Researcher: The target is a bacterial DUF2249 domain-containing protein: MSDSENLDVRQLVPMQRHSTIFSTWQGLAPGKSFVLINDHDPKPLYYQFDAEHTGKFTWDYLESGPETWRVRIGKTANA

The starting antibody Fv, numbered sequentially along each chain, is: VH: QVQLQESGPGLVKPSETLSLTCAVSGHSIELLDSWGWIRQPPGRGLEWIGSILLLRLTFTNPSLKSRATISVDTSKNQFSLKLNSVTAADTAVYYCARLEFYWLYIEYWGQGTLVTVSS VL: DIQLTQSPSFLSASVGDRVTIICRASQGISKQLAWYQQKPGKAPKLLIYAASYLGSGVPSRFSGSGSGTEFTLTISSLQPEDFATYYCQQGDIDSITFGQGTKVEIK

Predicted complex (target, then binder):
Amino acid sequence: MSDSENLDVRQLVPMQRHSTIFSTWQGLAPGKSFVLINDHDPKPLYYQFDAEHTGKFTWDYLESGPETWRVRIGKTANA
Amino acid sequence: QVQLQESGPGLVKPSETLSLTCAVSGHSIELLDSWGWIRQPPGRGLEWIGSILLLRLTFTNPSLKSRATISVDTSKNQFSLKLNSVTAADTAVYYCARLEFYWLYIEYWGQGTLVTVSS
Amino acid sequence: DIQLTQSPSFLSASVGDRVTIICRASQGISKQLAWYQQKPGKAPKLLIYAASYLGSGVPSRFSGSGSGTEFTLTISSLQPEDFATYYCQQGDIDSITFGQGTKVEIK
């Protein structure tokens, strides 16, 4: 349960991270979320969500570096 | 692969607008592309001018104080830079670039075009 | 605004030498640092991204390391074609900056 709420991509090669993040988000039930753990600010990913999934996601920074970035990424209840 | 070619006037008068276009070949401009402009004054280092993401979301170097405008024309597979109110300090080699979308490093550089600002 | 400072600004080395260039960031940037090589009259070329990953077609004698505020580019055995200026670059979405460059001359 608690381990399934974290997605740590720091051990994935850079090219595989974003497909993994989107697959995880697409698999969420409405109203659910996970915590992305990353080694850099995923801000471009936020803008991608905002462009492709406007109003269907949530985004809350839990930790903002400098070494570790934690973001809770969710699927809205109406998605 | 992706190839980038700058075009535009090589000489611009002070106070006028510098306009450059980058033609993209080997790749169709898509939503998840990031495109940018970098310049290098002769004998000097590199300076980021700005980037455009998601076809319309732009970020520019604060040192240029909103003088820079970047746009994309998907029908022509091109993106452009306009730099207003130029001075001799804007004389540089201008590079267009494709940035990796998520990490914001430059994957591909254009060949560079010298723009001289002179009376 | 994140400032990148490279050291040294100039170095002279012999073919076969191990060369190390340092890039220091004014604040933490995690692993979001790239390195470029620029030869006179040419556009820069990507060497390293994400602090330590080689760009496409880059010889394995190039390597990068570091995290946070200090990063290194290493050339394990300098070749005549490595005669160039090297730049580091950090990439925040709203503030991309470059180091001032390190010119490498071959003795």
């Amino acid at each position: 349960m608690s381990d399934s709420e974290n997605l740590d991509v720091r051990q994935l090669v850079p090219m595989q991270r974003h497909s993994t993040i989107f697959s995880t988000w697409q698999g969420l039930a409405p109203g659910k979320s996970f915590v992305l753990i990353n080694d850099h600010d995923p801000k471009p990913l936020y803008y991608q969500f905002d462009a492709e999934h406007t109003g269907k996601f949530t985004w809350d920074y839990l930790e903002s570096g400098p070494e570790t970035w934690r973001v809770r990424i969710g699927k809205t209840a109406n998605a | 692969q992706v190839q980038l070619q700058e075009s535009g006037p090589g000489l611009v008068k002070p106070s006028e607008t510098l306009s450059l276009t980058c033609a993209v070949s080997g790749h169709s401009i898509e939503l998840l592309d990031s495109w940018g402009w970098i310049r290098q004054p002769p004998g000097r280092g590199l300076e980021w001018i700005g980037s455009i993401l998601l076809l319309r979301l732009t970020f520019t170097n604060p040192s240029l104080k909103s003088r820079a405008t970047i746009s994309v024309d998907t029908s022509k597979n091109q993106f452009s830079l306009k730099l207003n109110s130029v001075t001799a300090a804007d004389t540089a080699v201008y590079y267009c670039a494709r940035l990796e979308f998520y990490w914001l490093y430059i994957e591909y550089w254009g060949q560079g075009t010298l723009v001289t600002v002179s009376s | 605004d994140i400032q990148l400072t490279q050291s040294p600004s100039f170095l002279s080395a012999s073919v076969g030498d191990r060369v190390t260039i340092i890039c220091r960031a004014s604040q933490g940037i995690s692993k979001q640092l790239a390195w470029y090589q620029q030869k006179p009259g040419k556009a820069p070329k990507l060497l390293i991204y994400a602090a330590s990953y080689l760009g496409s077609g880059v010889p394995s004698r190039f390597s990068g390391s570091g995290s946070g505020t200090e990063f290194t580019l290493t050339i394990s055995s300098l070749q005549p074609e490595d005669f160039a200026t090297y730049y580091c670059q950090q990439g925040d979405i709203d503030s991309i900056t470059f180091g001032q460059g390190t010119k490498v001359e071959i003795k």

Modeller: Every structure and every effect on binding discussed here is predicted by computation, not measured.

Researcher: What does VH L31H do? The leucine, in CDR-H1, only grazes target E52.

Modeller: The variant is expected to bind about as well as the starting design, which remains the baseline. Histidine rests against target E52 and hydrogen-bonds to it, but an exposed hydrogen bond may gain little over those the groups already make with water.

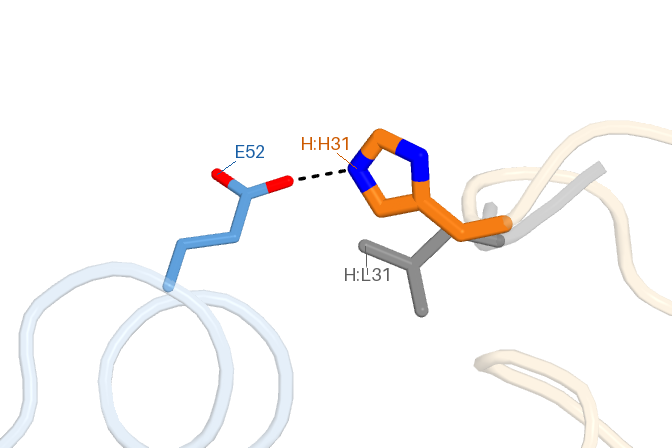
VH L31H beside target E52, with the old side chain in gray, the new one in orange and target residues in blue. The close-ups each come from a single predicted structure, whose polar contacts are dashed; the text counts only contacts that most of the models share.

Researcher: In CDR-H3, VH W103 lies against target P14, R17 and H40. What about W103Y?

Modeller: This is expected to be a stronger binder, and it becomes the baseline. Tyrosine still meets target P14 and H40, adds contact with D39, and hydrogen-bonds to R17 and D39. Next door, VH Y102 gains a backbone hydrogen bond to target H40. A ring with a polar tip probably suits this partly charged patch better than the bulkier tryptophan.

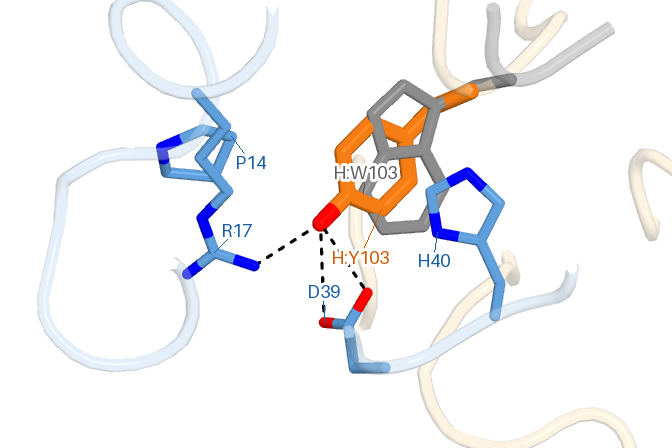
VH W103Y with target P14, R17, D39 and H40.

Researcher: VL Y53, in CDR-L2, rests on target P14. How does Y53V fare?

Modeller: It is expected to be a much weaker binder. Valine still reaches target P14, but VH Y102 loses contact with target I21 and N38, along with its backbone bond to H40. The broad ring may cover the proline better and help keep CDR-H3 seated.

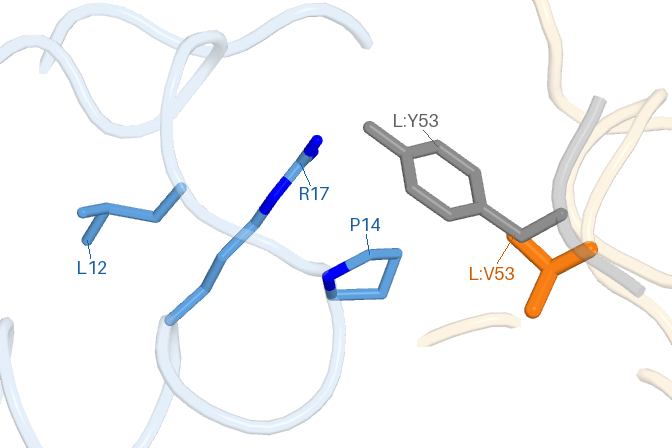
VL Y53V with target L12, P14 and R17.

Researcher: Take VH F101K and Y103L together, both in CDR-H3. The phenylalanine touches target H18, P44 and Q48, while the tyrosine contacts P14, D39 and H40 and hydrogen-bonds to R17 and D39.

Modeller: The prediction is a far weaker binder. VH K101 keeps target H18 and bonds to Q48 through its backbone, but lets go of P44. VH L103 retains target P14 and H40 without the tyrosine's hydrogen bonds. Removing both rings probably loosens the loop, though the cost cannot be divided between the mutations.

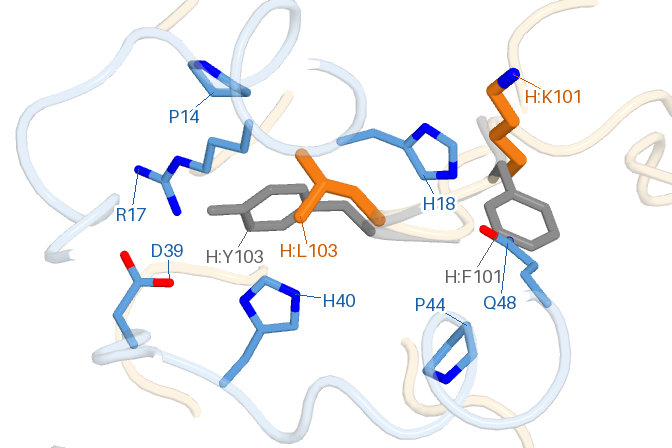
VH F101K and Y103L with target P14, R17, H18, D39, H40, P44 and Q48.

Researcher: And VH L54N, in CDR-H2, where leucine sits against target Y47 and Q48?

Modeller: A weaker binder is expected. Asparagine forms a hydrogen bond to the backbone of target Y47 but gives up the leucine's packing. This face of the target helix seems to prefer nonpolar cover.

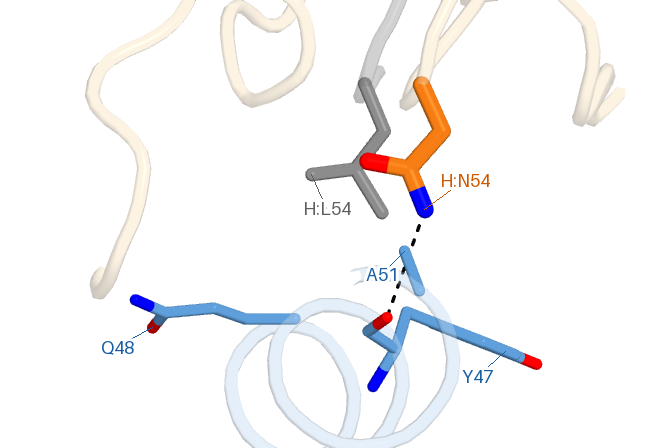
VH L54N with target Y47, Q48 and A51.

Researcher: What if VH L57Y is paired with VH Y103H? The CDR-H2 leucine touches target Y47, and the tyrosine has its contacts with P14, R17, D39 and H40.

Modeller: Predicted binding is about level with the baseline, so neither is adopted. VH Y57 stays on target Y47 and adds a hydrogen bond to D50, while VH H103 keeps only target P14. VL D94 also loses a salt bridge to target K43. A gain at one site may offset a loss at the other, but the pair cannot establish that.

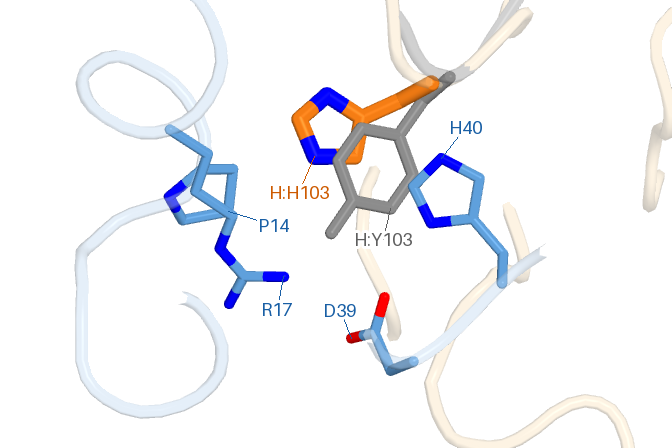
VH Y103H with target P14, R17, D39 and H40.

Researcher: VH F101Y adds a hydroxyl to the ring that meets target H18, P44 and Q48. What follows?

Modeller: The variant is expected to be a weaker binder. Tyrosine keeps target P44 and Q48 and bonds to the P44 backbone, but loses H18, and VH Y102 slips away from target N38. Accommodating the hydroxyl may shift a ring that already fits.

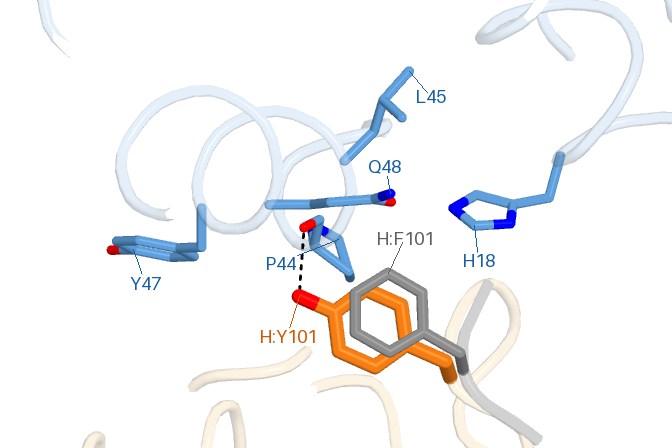
VH F101Y with target H18, P44, L45, Y47 and Q48.

Researcher: VH Y102, in CDR-H3, nestles among target H18, I21, N38, H40 and P42, with a hydrogen bond to N38 and a backbone one to H40. What does Y102W change?

Modeller: Little, in terms of expected binding, so tyrosine stays. Tryptophan preserves those hydrogen bonds and trades target H18 for R17 and L45, while VH F101 loses target Q48. The pocket appears to accept either large aromatic residue.

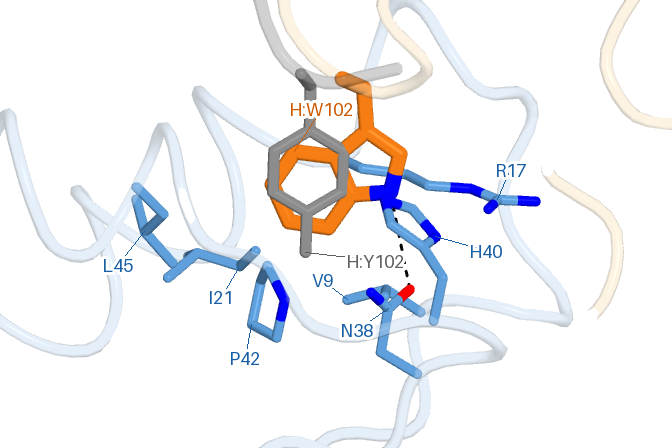
VH Y102W with target V9, R17, I21, N38, H40, P42 and L45.

Researcher: How about VH F59Y? This CDR-H2 phenylalanine leans on target Y47.

Modeller: That gives what is expected to be a weaker binder. The new ring hardly reaches target Y47, and VL S30 loses its packing against target D39. The hydroxyl finds no partner on the target and may displace the ring.

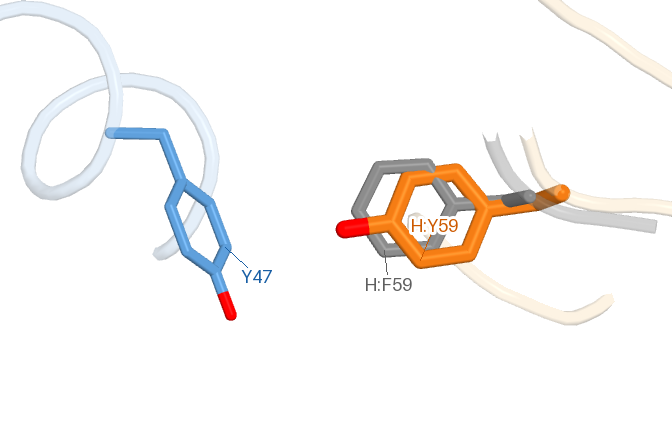
VH F59Y with target Y47.

Researcher: Consider VH L31R with VL D92E. In the baseline the leucine touches target E52, and the aspartate, in CDR-L3, has no consistent contact with the target.

Modeller: Together they are expected to make a stronger binder, and both enter the baseline. VH R31 forms a salt bridge with target E52, and VL E92 forms one with target K43. Long side chains of complementary charge probably explain the gain, which outweighs lost contacts between VL S30 and target D39. Neither mutation can be credited alone.

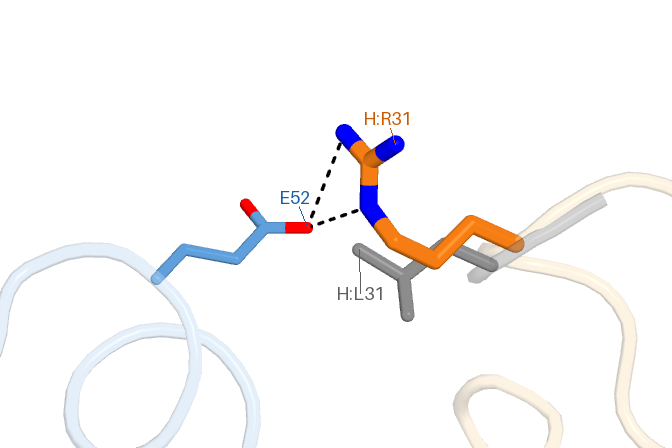
VH L31R with target E52.

Researcher: VH E30K reverses a charge in CDR-H1, at a residue with no lasting hold on the target. Does it matter?

Modeller: Binding is expected to be essentially unchanged, and the mutation is left out. Lysine does not engage the target either, so the charge probably just faces solvent.

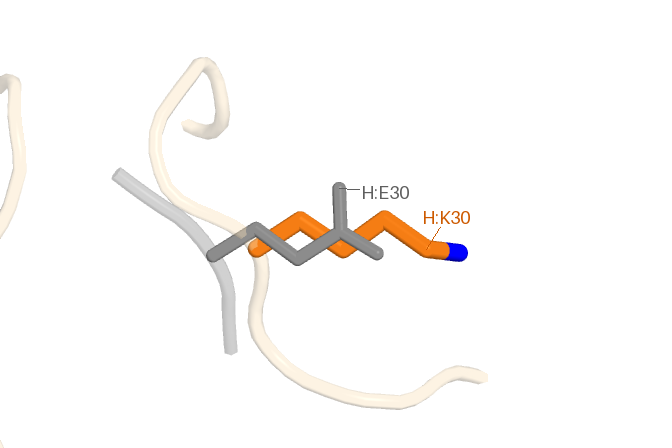
VH E30K, with no target residue near enough to draw.

Researcher: VL S30, in CDR-L1, now touches target H40 and E67 and hydrogen-bonds to W69 and the P66 backbone, including a link between the main chains. What happens with S30G?

Modeller: The result is expected to be a stronger binder and is the new baseline. Of those contacts, glycine keeps only the main-chain bond to target P66. VL S67 now rests against target E67 instead of hydrogen-bonding to it. The contacts do not explain the gain, though glycine may let the loop sit close with less strain.

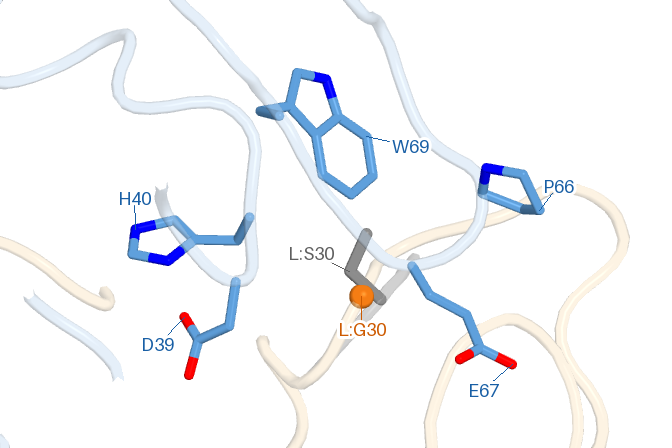
VL S30G with target D39, H40, P66, E67 and W69.

Researcher: What about VH Y103S? The tyrosine currently bonds to target R17 and D39 and lies against D39 and H40.

Modeller: Here a weaker binder is expected. Serine merely brushes target H40, and VH Y102 loses target P42. A hydroxyl alone seems insufficient without the ring to fill the space and carry it to the charged residues.

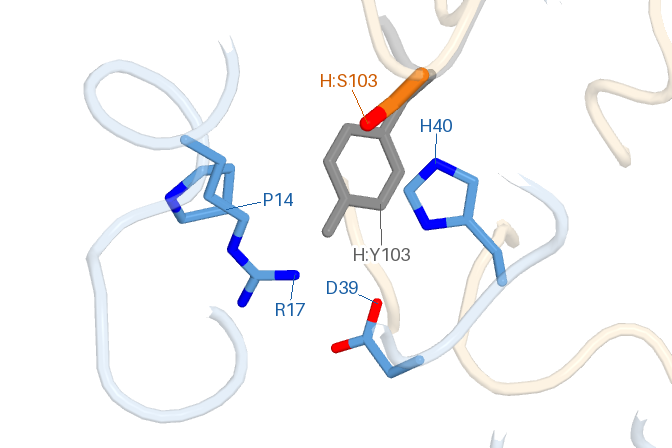
VH Y103S with target P14, R17, D39 and H40.

Researcher: VL G30 holds target P66 through its main chain. How does G30R compare?

Modeller: It is expected to be a far weaker binder. The prediction cannot place this variant reliably, so its contacts are unknown. Arginine might seem suited to the nearby target D39 and E67, but there may be no room for it.

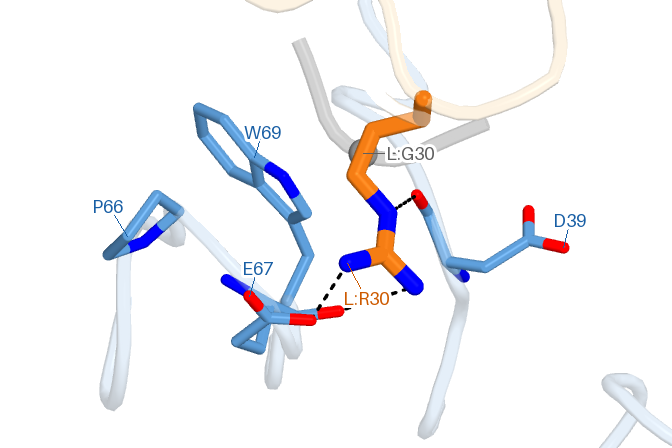
VL G30R with target D39, P66, E67 and W69.

Researcher: And VH R56E, in CDR-H2, where the arginine just skims target A51?

Modeller: Neither a stronger nor a weaker binder is expected, so the baseline stands. Glutamate makes no regular contact, and VH R31 loses some packing with target E52. The position is probably too peripheral for its charge to count.

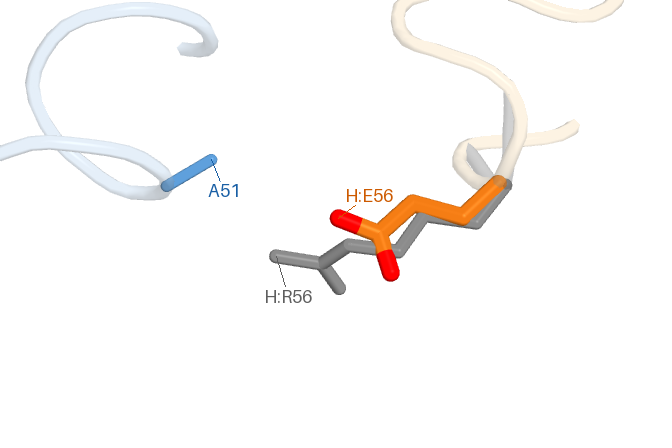
VH R56E with target A51.

Researcher: VL I29, in CDR-L1, has only glancing contact with target D39, H40, P66 and W69. What does I29F bring?

Modeller: Expected binding stays about the same, and isoleucine is retained. Phenylalanine is just as marginal against the same residues, suggesting that the extra bulk is not directed at the target.

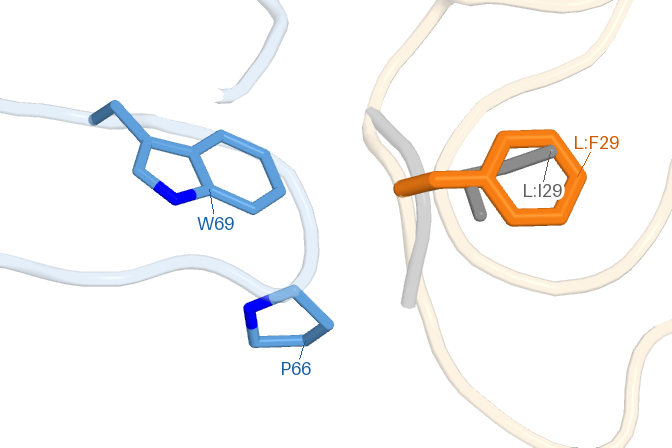
VL I29F with target P66 and W69.

Researcher: What of VL G30I, replacing the glycine whose backbone bonds to target P66?

Modeller: A much weaker binder is expected. Isoleucine touches target D39, P66 and E67, but the main-chain bond to P66 goes, as does the one between VL K31 and target D39. The branched side chain probably wedges the backbones apart. Crowding would also fit the arginine result and glycine's advantage over serine.

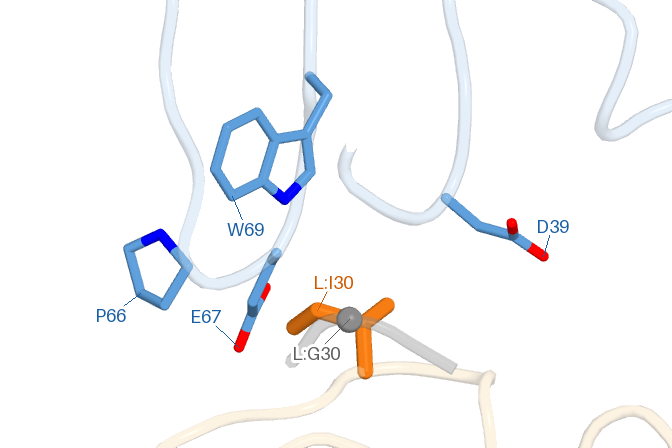
VL G30I with target D39, P66, E67 and W69.

Researcher: VL G28, in the same loop, sits at the fringe of target P66 and W69. How does G28A do?

Modeller: It is expected to bind much like the baseline and is not carried forward. Alanine settles against target P66, and VL Y53 regains a hydrogen bond to target R17. A methyl group fits here but apparently adds little.

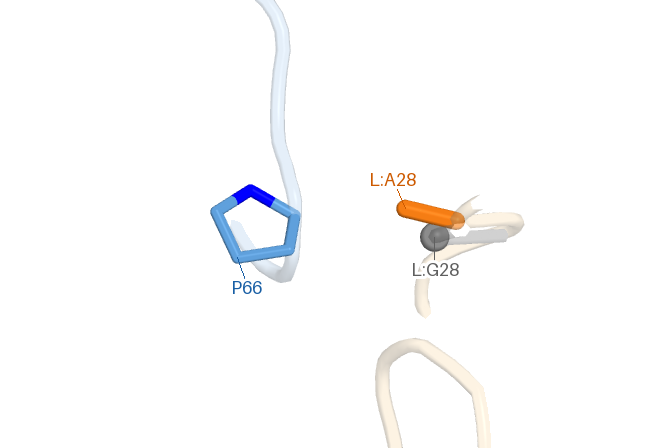
VL G28A with target P66.

Researcher: Which design is best overall?

Modeller: The one carrying VH L31R and W103Y with VL S30G and D92E. It is expected to be a far stronger binder than the starting design, and its interface is predicted with confidence.

Its sequence is: VH: QVQLQESGPGLVKPSETLSLTCAVSGHSIERLDSWGWIRQPPGRGLEWIGSILLLRLTFTNPSLKSRATISVDTSKNQFSLKLNSVTAADTAVYYCARLEFYYLYIEYWGQGTLVTVSS VL: DIQLTQSPSFLSASVGDRVTIICRASQGIGKQLAWYQQKPGKAPKLLIYAASYLGSGVPSRFSGSGSGTEFTLTISSLQPEDFATYYCQQGEIDSITFGQGTKVEIK

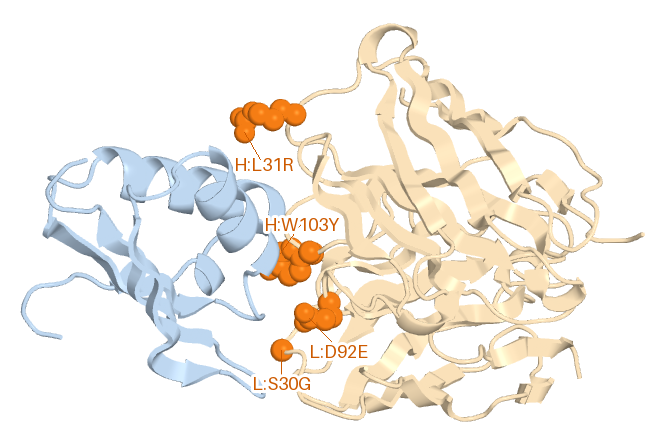
The whole final complex, with the target in pale blue, the binder in pale orange and the side chains that differ from the start as orange spheres.

Researcher: What does this target want from a binder?

Modeller: The predictions favor an aromatic CDR-H3 at the center. That means phenylalanine at VH 101 against target H18, P44 and Q48, tyrosine or tryptophan at VH 102 in the pocket around target I21, N38 and H40, and tyrosine at VH 103 to reach target R17 and D39. Around it, they favor nonpolar VH L54 and F59 over target Q48 and Y47, and the ring of VL Y53 on target P14.

At the edges, they favor VH R31 and VL E92, supported only as a pair, opposite target E52 and K43. Glycine is preferred at VL 30, where the CDR-L1 backbone bonds to target P66 and D39.

They argue against bulk at VL 30, small side chains at VH 103 or VL 53, added hydroxyls on VH F101 or F59, and trading the packing of VH L54 for a hydrogen bond. Charge reversals at VH 30 and 56, which hardly engage the target, make no clear predicted difference.